Designing a nanobody against a CENP-V/GFA domain protein

A lone phenylalanine, sharing a stretch of beta strands with several methionines, is the landmark of this site. It belongs to a CENP-V/GFA domain-containing protein from Pseudomonadota, and the sequence here may be a single domain of that protein. The binder is a nanobody of 117 residues.

Target sequence: MKYQGSCHCGDISFTAEGELGSVMECNCSYCSRTGHQMWFIPRDKLDYALKGSLSTYRFNKHVIDHLFCARCGIGVFGMGKMPDGTPMAAINARCLDGVDLGAIKHTFYDGRSV

Starting nanobody: QVQLQESGGGLVQPGGSLRLSCAASGSDAEFMYMGWYRQAPGKQRELVAAINIFGTTKYADSVKGRFTISRDNAKNTVYLQMNSLKPEDTAVYYCTADGFFGEFQYWGQGTQVTVSS

Every structure and every gain or loss in binding below is a computer prediction, with nothing measured. Each variant is built on the best design so far, the parent, and compared with it. Residues are numbered sequentially along each chain, without an antibody numbering scheme. The starting nanobody has no reliably predicted position on the target.

Variant 1. D28→V in CDR1 with F104→E in CDR3 makes a poorer predicted binder. One change removes a negative charge, and the other puts one in place of an aromatic ring. Neither parent nor variant docks convincingly, so contacts cannot explain the result. Both changes are dropped.

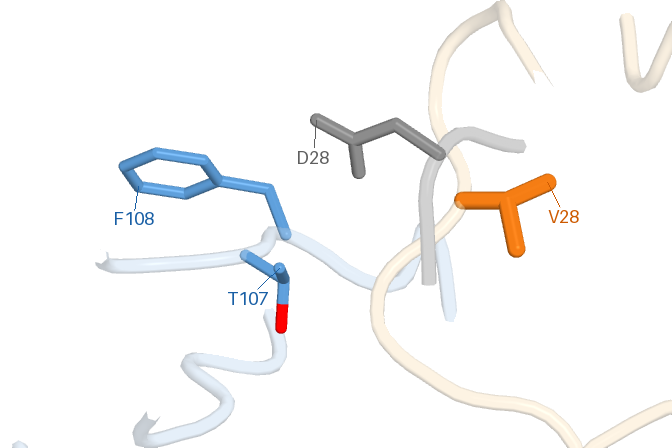
D28→V near target T107 and F108, with the old side chain in gray, the new one in orange and target residues in blue. The close-ups each come from a single predicted structure, whose polar contacts are dashed; some don't hold up in repeat predictions, and the text doesn't count them.

Variant 2. E30→I in CDR1 leaves predicted binding about the same. Trading an acid for a branched hydrocarbon does not settle the nanobody on the target, and the parent stays.

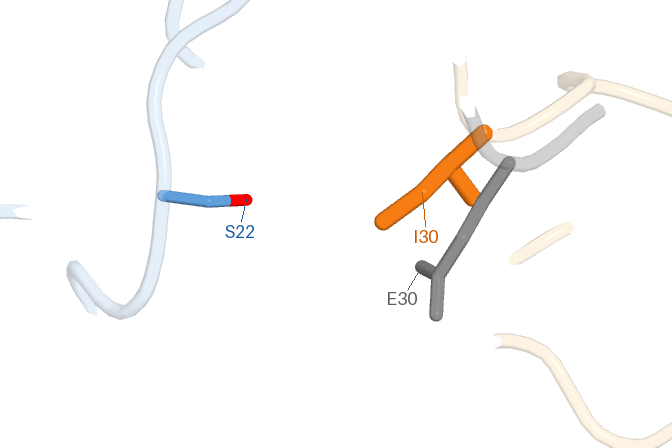
E30→I with target S22.

Variant 3. G99→E and F100→Y, neighbors in CDR3, together make no real difference in silico. The loop gains a charge and a hydroxyl, but its placement remains too uncertain to interpret. Neither change is kept.

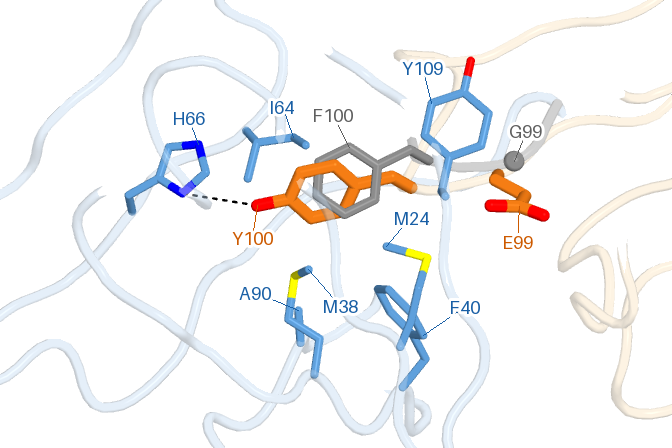
G99→E and F100→Y among target residues including M24, M38, F40 and Y109.

Variant 4. G99→V on its own is predicted to be advantageous. The nanobody now takes up a credible position, with its V99 against target M24 and Y109. Glycine has no side chain and leaves a loop flexible, so valine probably helps by supplying a nonpolar surface and perhaps by restraining CDR3. This variant becomes the parent.

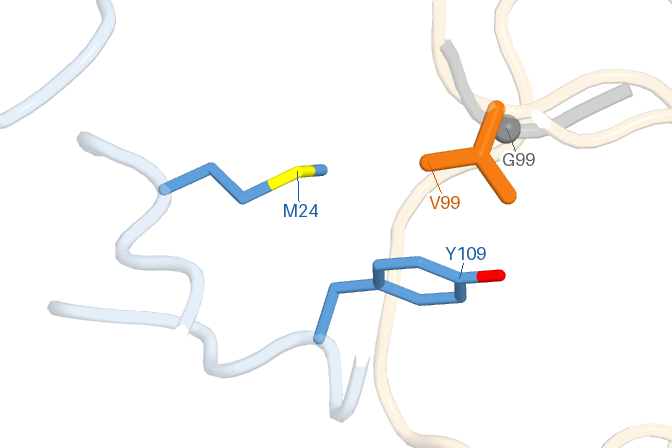
G99→V beside target M24 and Y109.

Variant 5. With M32→Q in CDR1 and D98→V in CDR3, predicted binding is stronger. Binder Q32 keeps the methionine's contact with target F40 and also reaches M82. V98 rests on target P83 as the aspartate did, and a hydrocarbon is plausibly a better partner for a proline ring. Elsewhere, binder Y33 picks up target M82 while binder F54 lets go of it, and binder F101 meets target M79. The credit cannot be divided, and both changes carry forward.

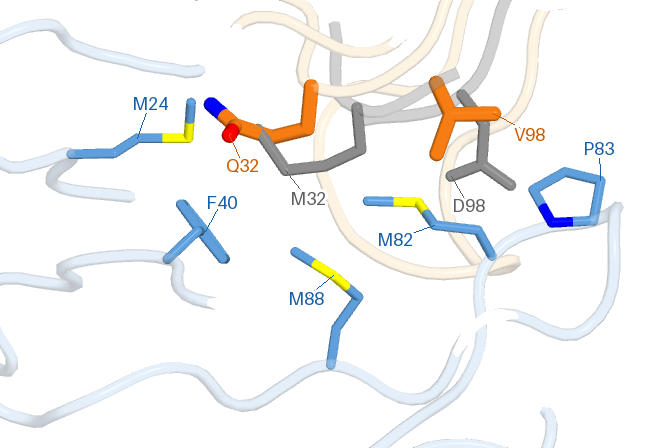
M32→Q and D98→V with target F40, M82 and P83.

Variant 6. E103→Y and Q105→V in CDR3 are predicted to be tolerated, with no clear gain. Like the glutamate, binder Y103 hydrogen bonds to target N60 and lies against N60, V63 and I64. It adds packing and a backbone hydrogen bond with target K61, while binder V105 loses the glutamine's contact with target P83. The effects may cancel, or both may be small. The parent is unchanged.

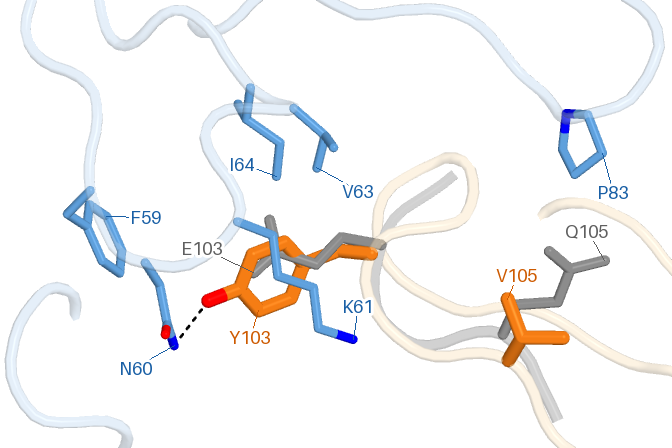
E103→Y and Q105→V with target N60, K61, V63, I64 and P83.

Variant 7. D28→M and E30→S in CDR1 perform about as well as the parent in silico. Binder position 28 only grazes target T107 and F108 with either side chain. Binder E30 had a salt bridge to target K105, a hydrogen bond to S22 and packing against T107, whereas serine offers just a hydrogen bond to T107. That suggests the salt bridge is worth little, as is common where water competes for charges. Neither change is adopted.

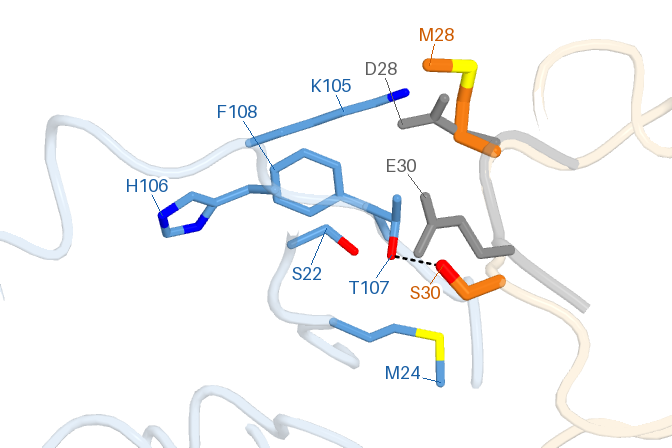
D28→M and E30→S with target S22, K105, T107 and F108.

Variant 8. E30→I in CDR1 paired with Q105→R in CDR3 outperforms the parent in silico. Binder I30 gives up the polar links to target S22 and K105, keeps T107 and settles against the nonpolar M24 and F40. Binder R105 only brushes target P83. Binder N52 gains a hydrogen bond to target D84, and binder D28 and Q32 reach target T107 and M88 respectively, though binder Y33 and F100 lose some packing. E30→I made no difference in variant 2, so it may need an already docked parent, or the arginine may contribute. Both changes are kept.

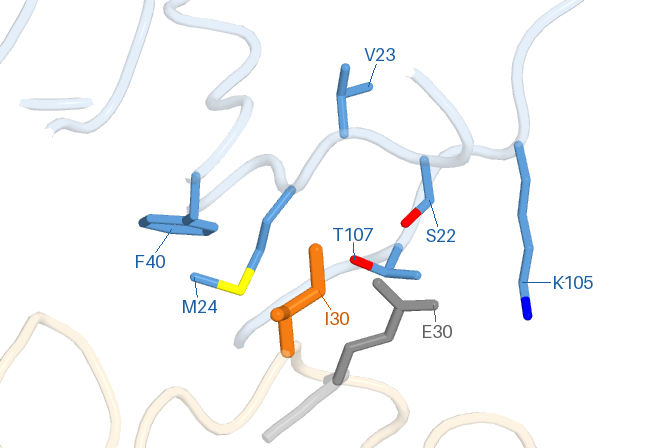
E30→I with target S22, M24, F40, K105 and T107.

Variant 9. F54→V in CDR2 with F100→Y in CDR3 gives a much poorer predicted binder. Binder F54 spread across target F40, I41, P42, M82 and M88, but valine reaches only P42. Binder Y100 holds on to target M24, C26, M38 and I64, exchanging Y109 for F40, while binder I30 slips off target M24 and F40. The lost ring at 54 is the likelier cause, although the pair cannot prove it. The parent stands.

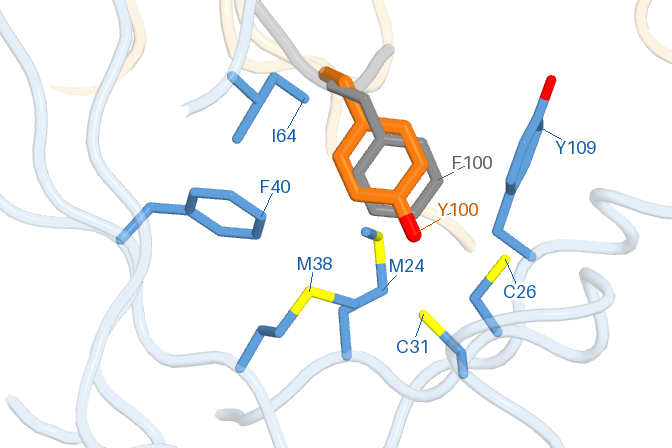
F100→Y among target M24, C26, M38, F40, I64 and Y109.

Variant 10. T57→I in CDR2 and F104→Y in CDR3 yield a better predicted binder. Binder Y104 keeps the ring's packing on target Y109 and V114 and adds a hydrogen bond to N60, a natural use for a hydroxyl. Binder position 57 has no lasting contact before or after, so any effect there is presumably indirect. Binder I53 gains target M82, and binder F101 loses target F40. Both changes pass into the parent.

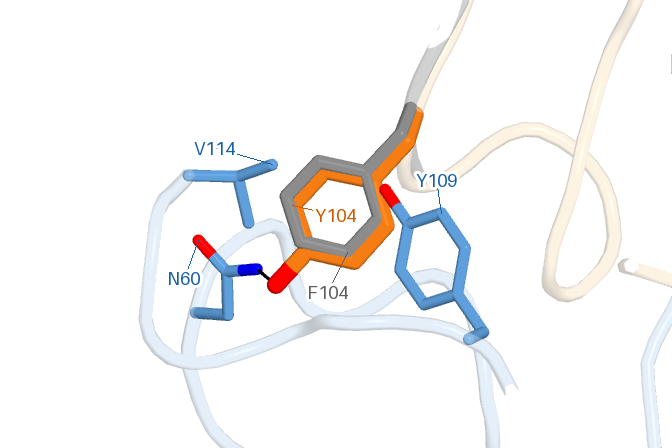
F104→Y with target N60, Y109 and V114.

Variant 11. F54→M alone underperforms in silico. Methionine is hydrophobic and fairly long, yet like valine it touches only target P42, giving up F40, I41, M82 and M88. Binder F100 and F101 move onto target F40 without making up the loss. Position 54 seems to need a broad ring to span this patch, and F54 stays.

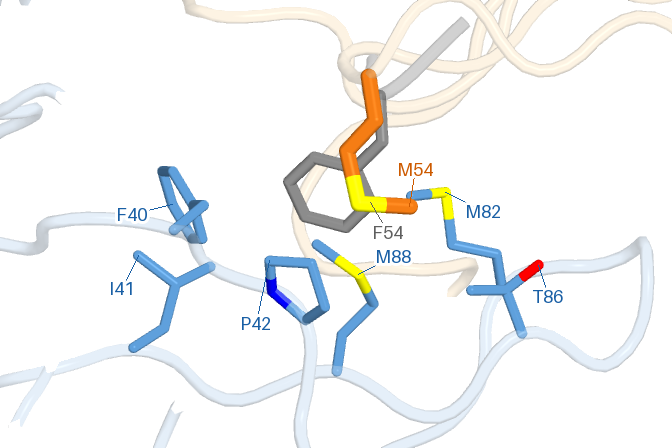
F54→M with target F40, I41, P42, M82 and M88.

Variant 12. After Q32→V in CDR1 and N52→K in CDR2, predicted binding is far weaker. Binder V32 keeps target F40 and M88 but loses M82. Binder K52 looks reasonable, retaining target M82 and the hydrogen bond to T86 while forming a salt bridge with D84. However, binder Y33 loses target D84 and binder I53 loses target M82, so the longer side chain may disturb its neighbors. The contacts only partly explain so large a drop, and the pair is discarded.

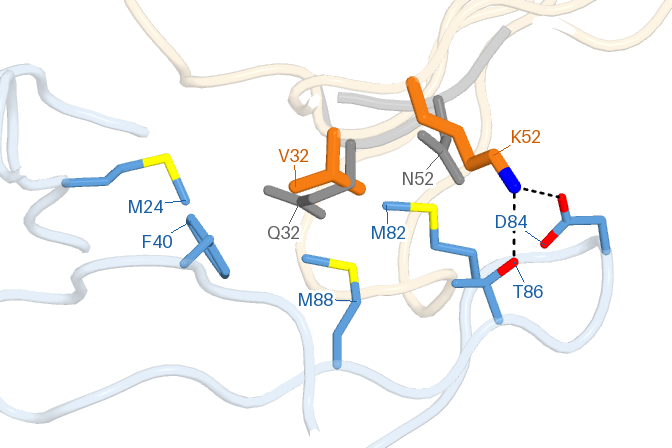
Q32→V and N52→K with target F40, M82, D84, T86 and M88.

Variant 13. N52→M and F54→M in CDR2, with F101→W in CDR3, are predicted to be severely damaging. Binder M52 lies against target M82 and M88 but cannot make the asparagine's hydrogen bonds to D84 and T86. Binder M54 has no stable contact at all. Binder W101 keeps the phenylalanine's partners, target I64, M79, G80, M88, A89 and A90, and adds F40 and G78. The CDR2 losses could hide any effect of the tryptophan, and none of the changes is retained.

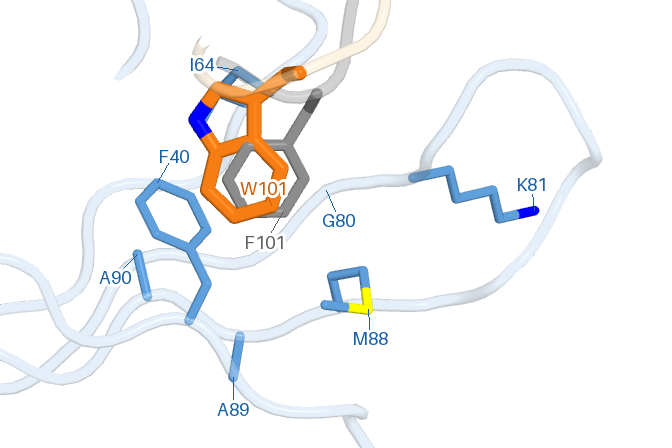
F101→W among target F40, I64, G80, M88, A89 and A90.

Variant 14. N52→Y by itself makes a far poorer predicted binder. The tyrosine covers target M82, D84 and T86 and still hydrogen bonds to D84, but the bond to T86 is gone. Binder Q32, Y33 and I53 also lose their respective contacts with target M88, D84 and M82. Together with the lysine and methionine variants, this suggests that the spot suits a compact polar side chain and has little room for more. N52 remains.

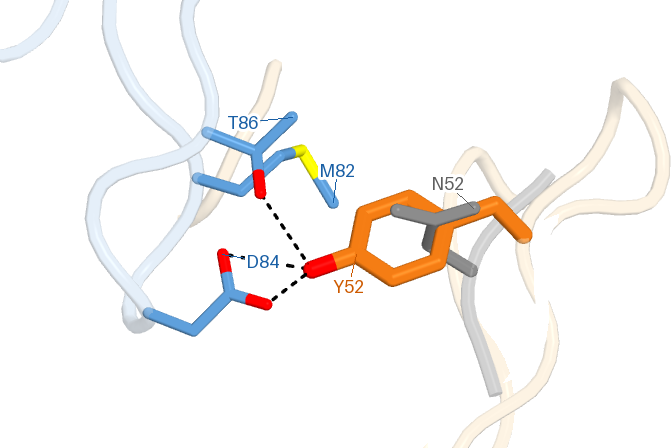
N52→Y with target M82, D84 and T86.

Variant 15. Y33→I in CDR1, with F101→Y and Y106→F in CDR3, weakens predicted binding. Binder I33 preserves the contacts with target P83 and D84. Binder Y101 keeps only target I64, leaving the pocket formed by M79, G80 and M88 through A90, perhaps because a hydroxyl is costly to bury there. Binder F106, now without a hydroxyl, loses both the hydrogen bond and the packing with target Y109. Either loss could account for the result, and the parent is kept.

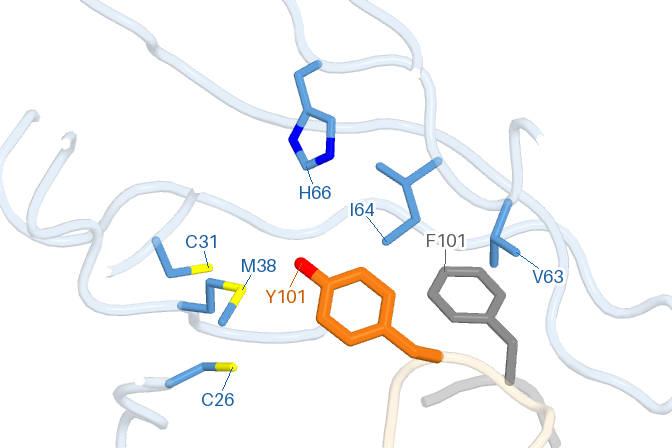
F101→Y near target M38, V63, I64 and H66, with the old binder laid onto the new pose.

Variant 16. F54→H in CDR2, with E103→R and Y104→W in CDR3, underperforms badly in silico. Binder H54 hydrogen bonds to the backbone of target F40 and touches I41 and P42, but the smaller, polar ring leaves M82 and M88. Binder R103 trades hydrogen bonds to target N60 and K61 for packing on F59 and I64. Binder W104 adds target C28 and G111 but loses its own bond to N60. The blame cannot be assigned to one change, and all are dropped.

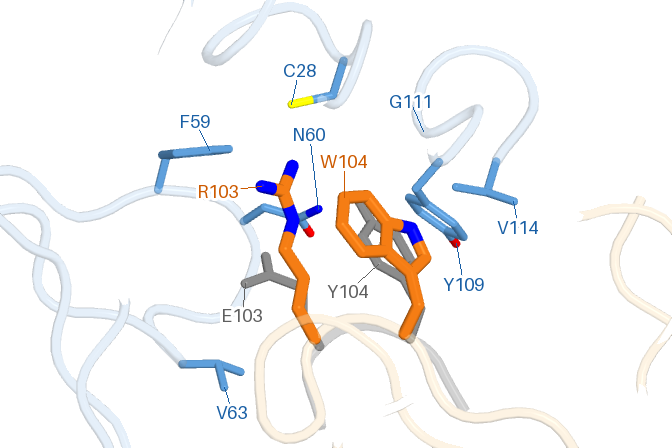
E103→R and Y104→W with target C28, F59, N60, Y109 and V114.

Variant 17. F54→Y in CDR2, with F100→Y and E103→G in CDR3, is a better predicted binder. Binder Y54 gives up target F40 and I41 but, unlike valine, methionine or histidine, still spans P42, M82 and M88. Binder Y100 keeps target M24, M38 and Y109 and takes on F40 in place of C26 and I64. Binder G103 sheds the glutamate's hydrogen bonds and merely skims target Y109, so those bonds appear dispensable. Binder F101 gains target F40 and M82 as binder I30 leaves target M24 and F40. Glycine may let CDR3 reseat, though no change is isolated here. All three are kept.

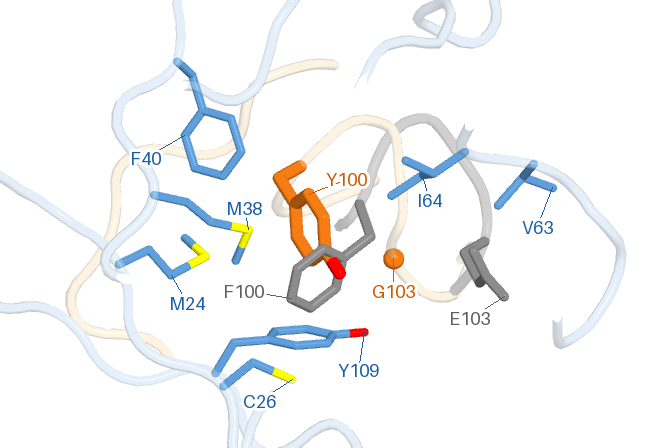
F100→Y and E103→G with target M24, M38, F40, V63, I64 and Y109.

Variant 17 is the best design overall, with a confidently modelled interface and far stronger predicted binding than the start. It carries E30→I, M32→Q, F54→Y, T57→I, D98→V, G99→V, F100→Y, E103→G, F104→Y and Q105→R.

Final nanobody: QVQLQESGGGLVQPGGSLRLSCAASGSDAIFQYMGWYRQAPGKQRELVAAINIYGTIKYADSVKGRFTISRDNAKNTVYLQMNSLKPEDTAVYYCTAVVYFGGYRYWGQGTQVTVSS

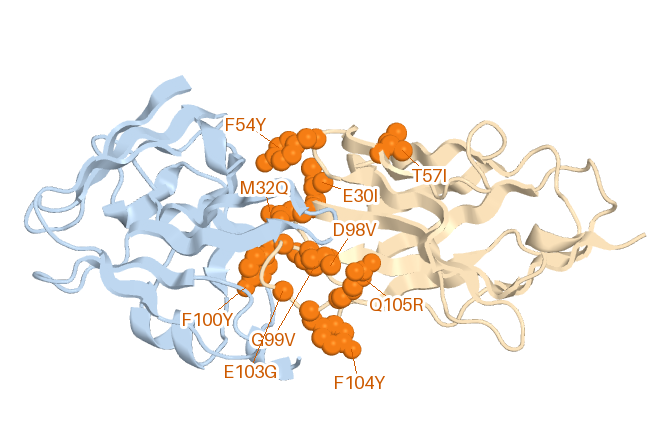
The whole final complex, with the target in pale blue, the binder in pale orange and side chains that differ from the start as orange spheres.

What the predictions favor on this target is aromatic cover for the methionine-rich surface around its F40. Binder F101 fills the pocket running from target I64 and M79 to A90, a phenylalanine or tyrosine at binder 100 lies over target M24 and M38, and another at binder 54 spans target P42, M82 and M88. Valine is favored over glycine at binder 99, against target Y109, and valine also fits at binder 98, against target P83.

Around that core, the predictions favor a few well-placed polar groups: a compact asparagine at binder 52 for target D84 and T86, and tyrosines at binder 104 and 106 along target Y109 and V114. The acids at binder 30 and 103 look expendable. The changes to avoid are larger side chains at 52, aliphatic or small polar replacements at 54 and, more tentatively, adding a hydroxyl at 101 or removing the one at 106.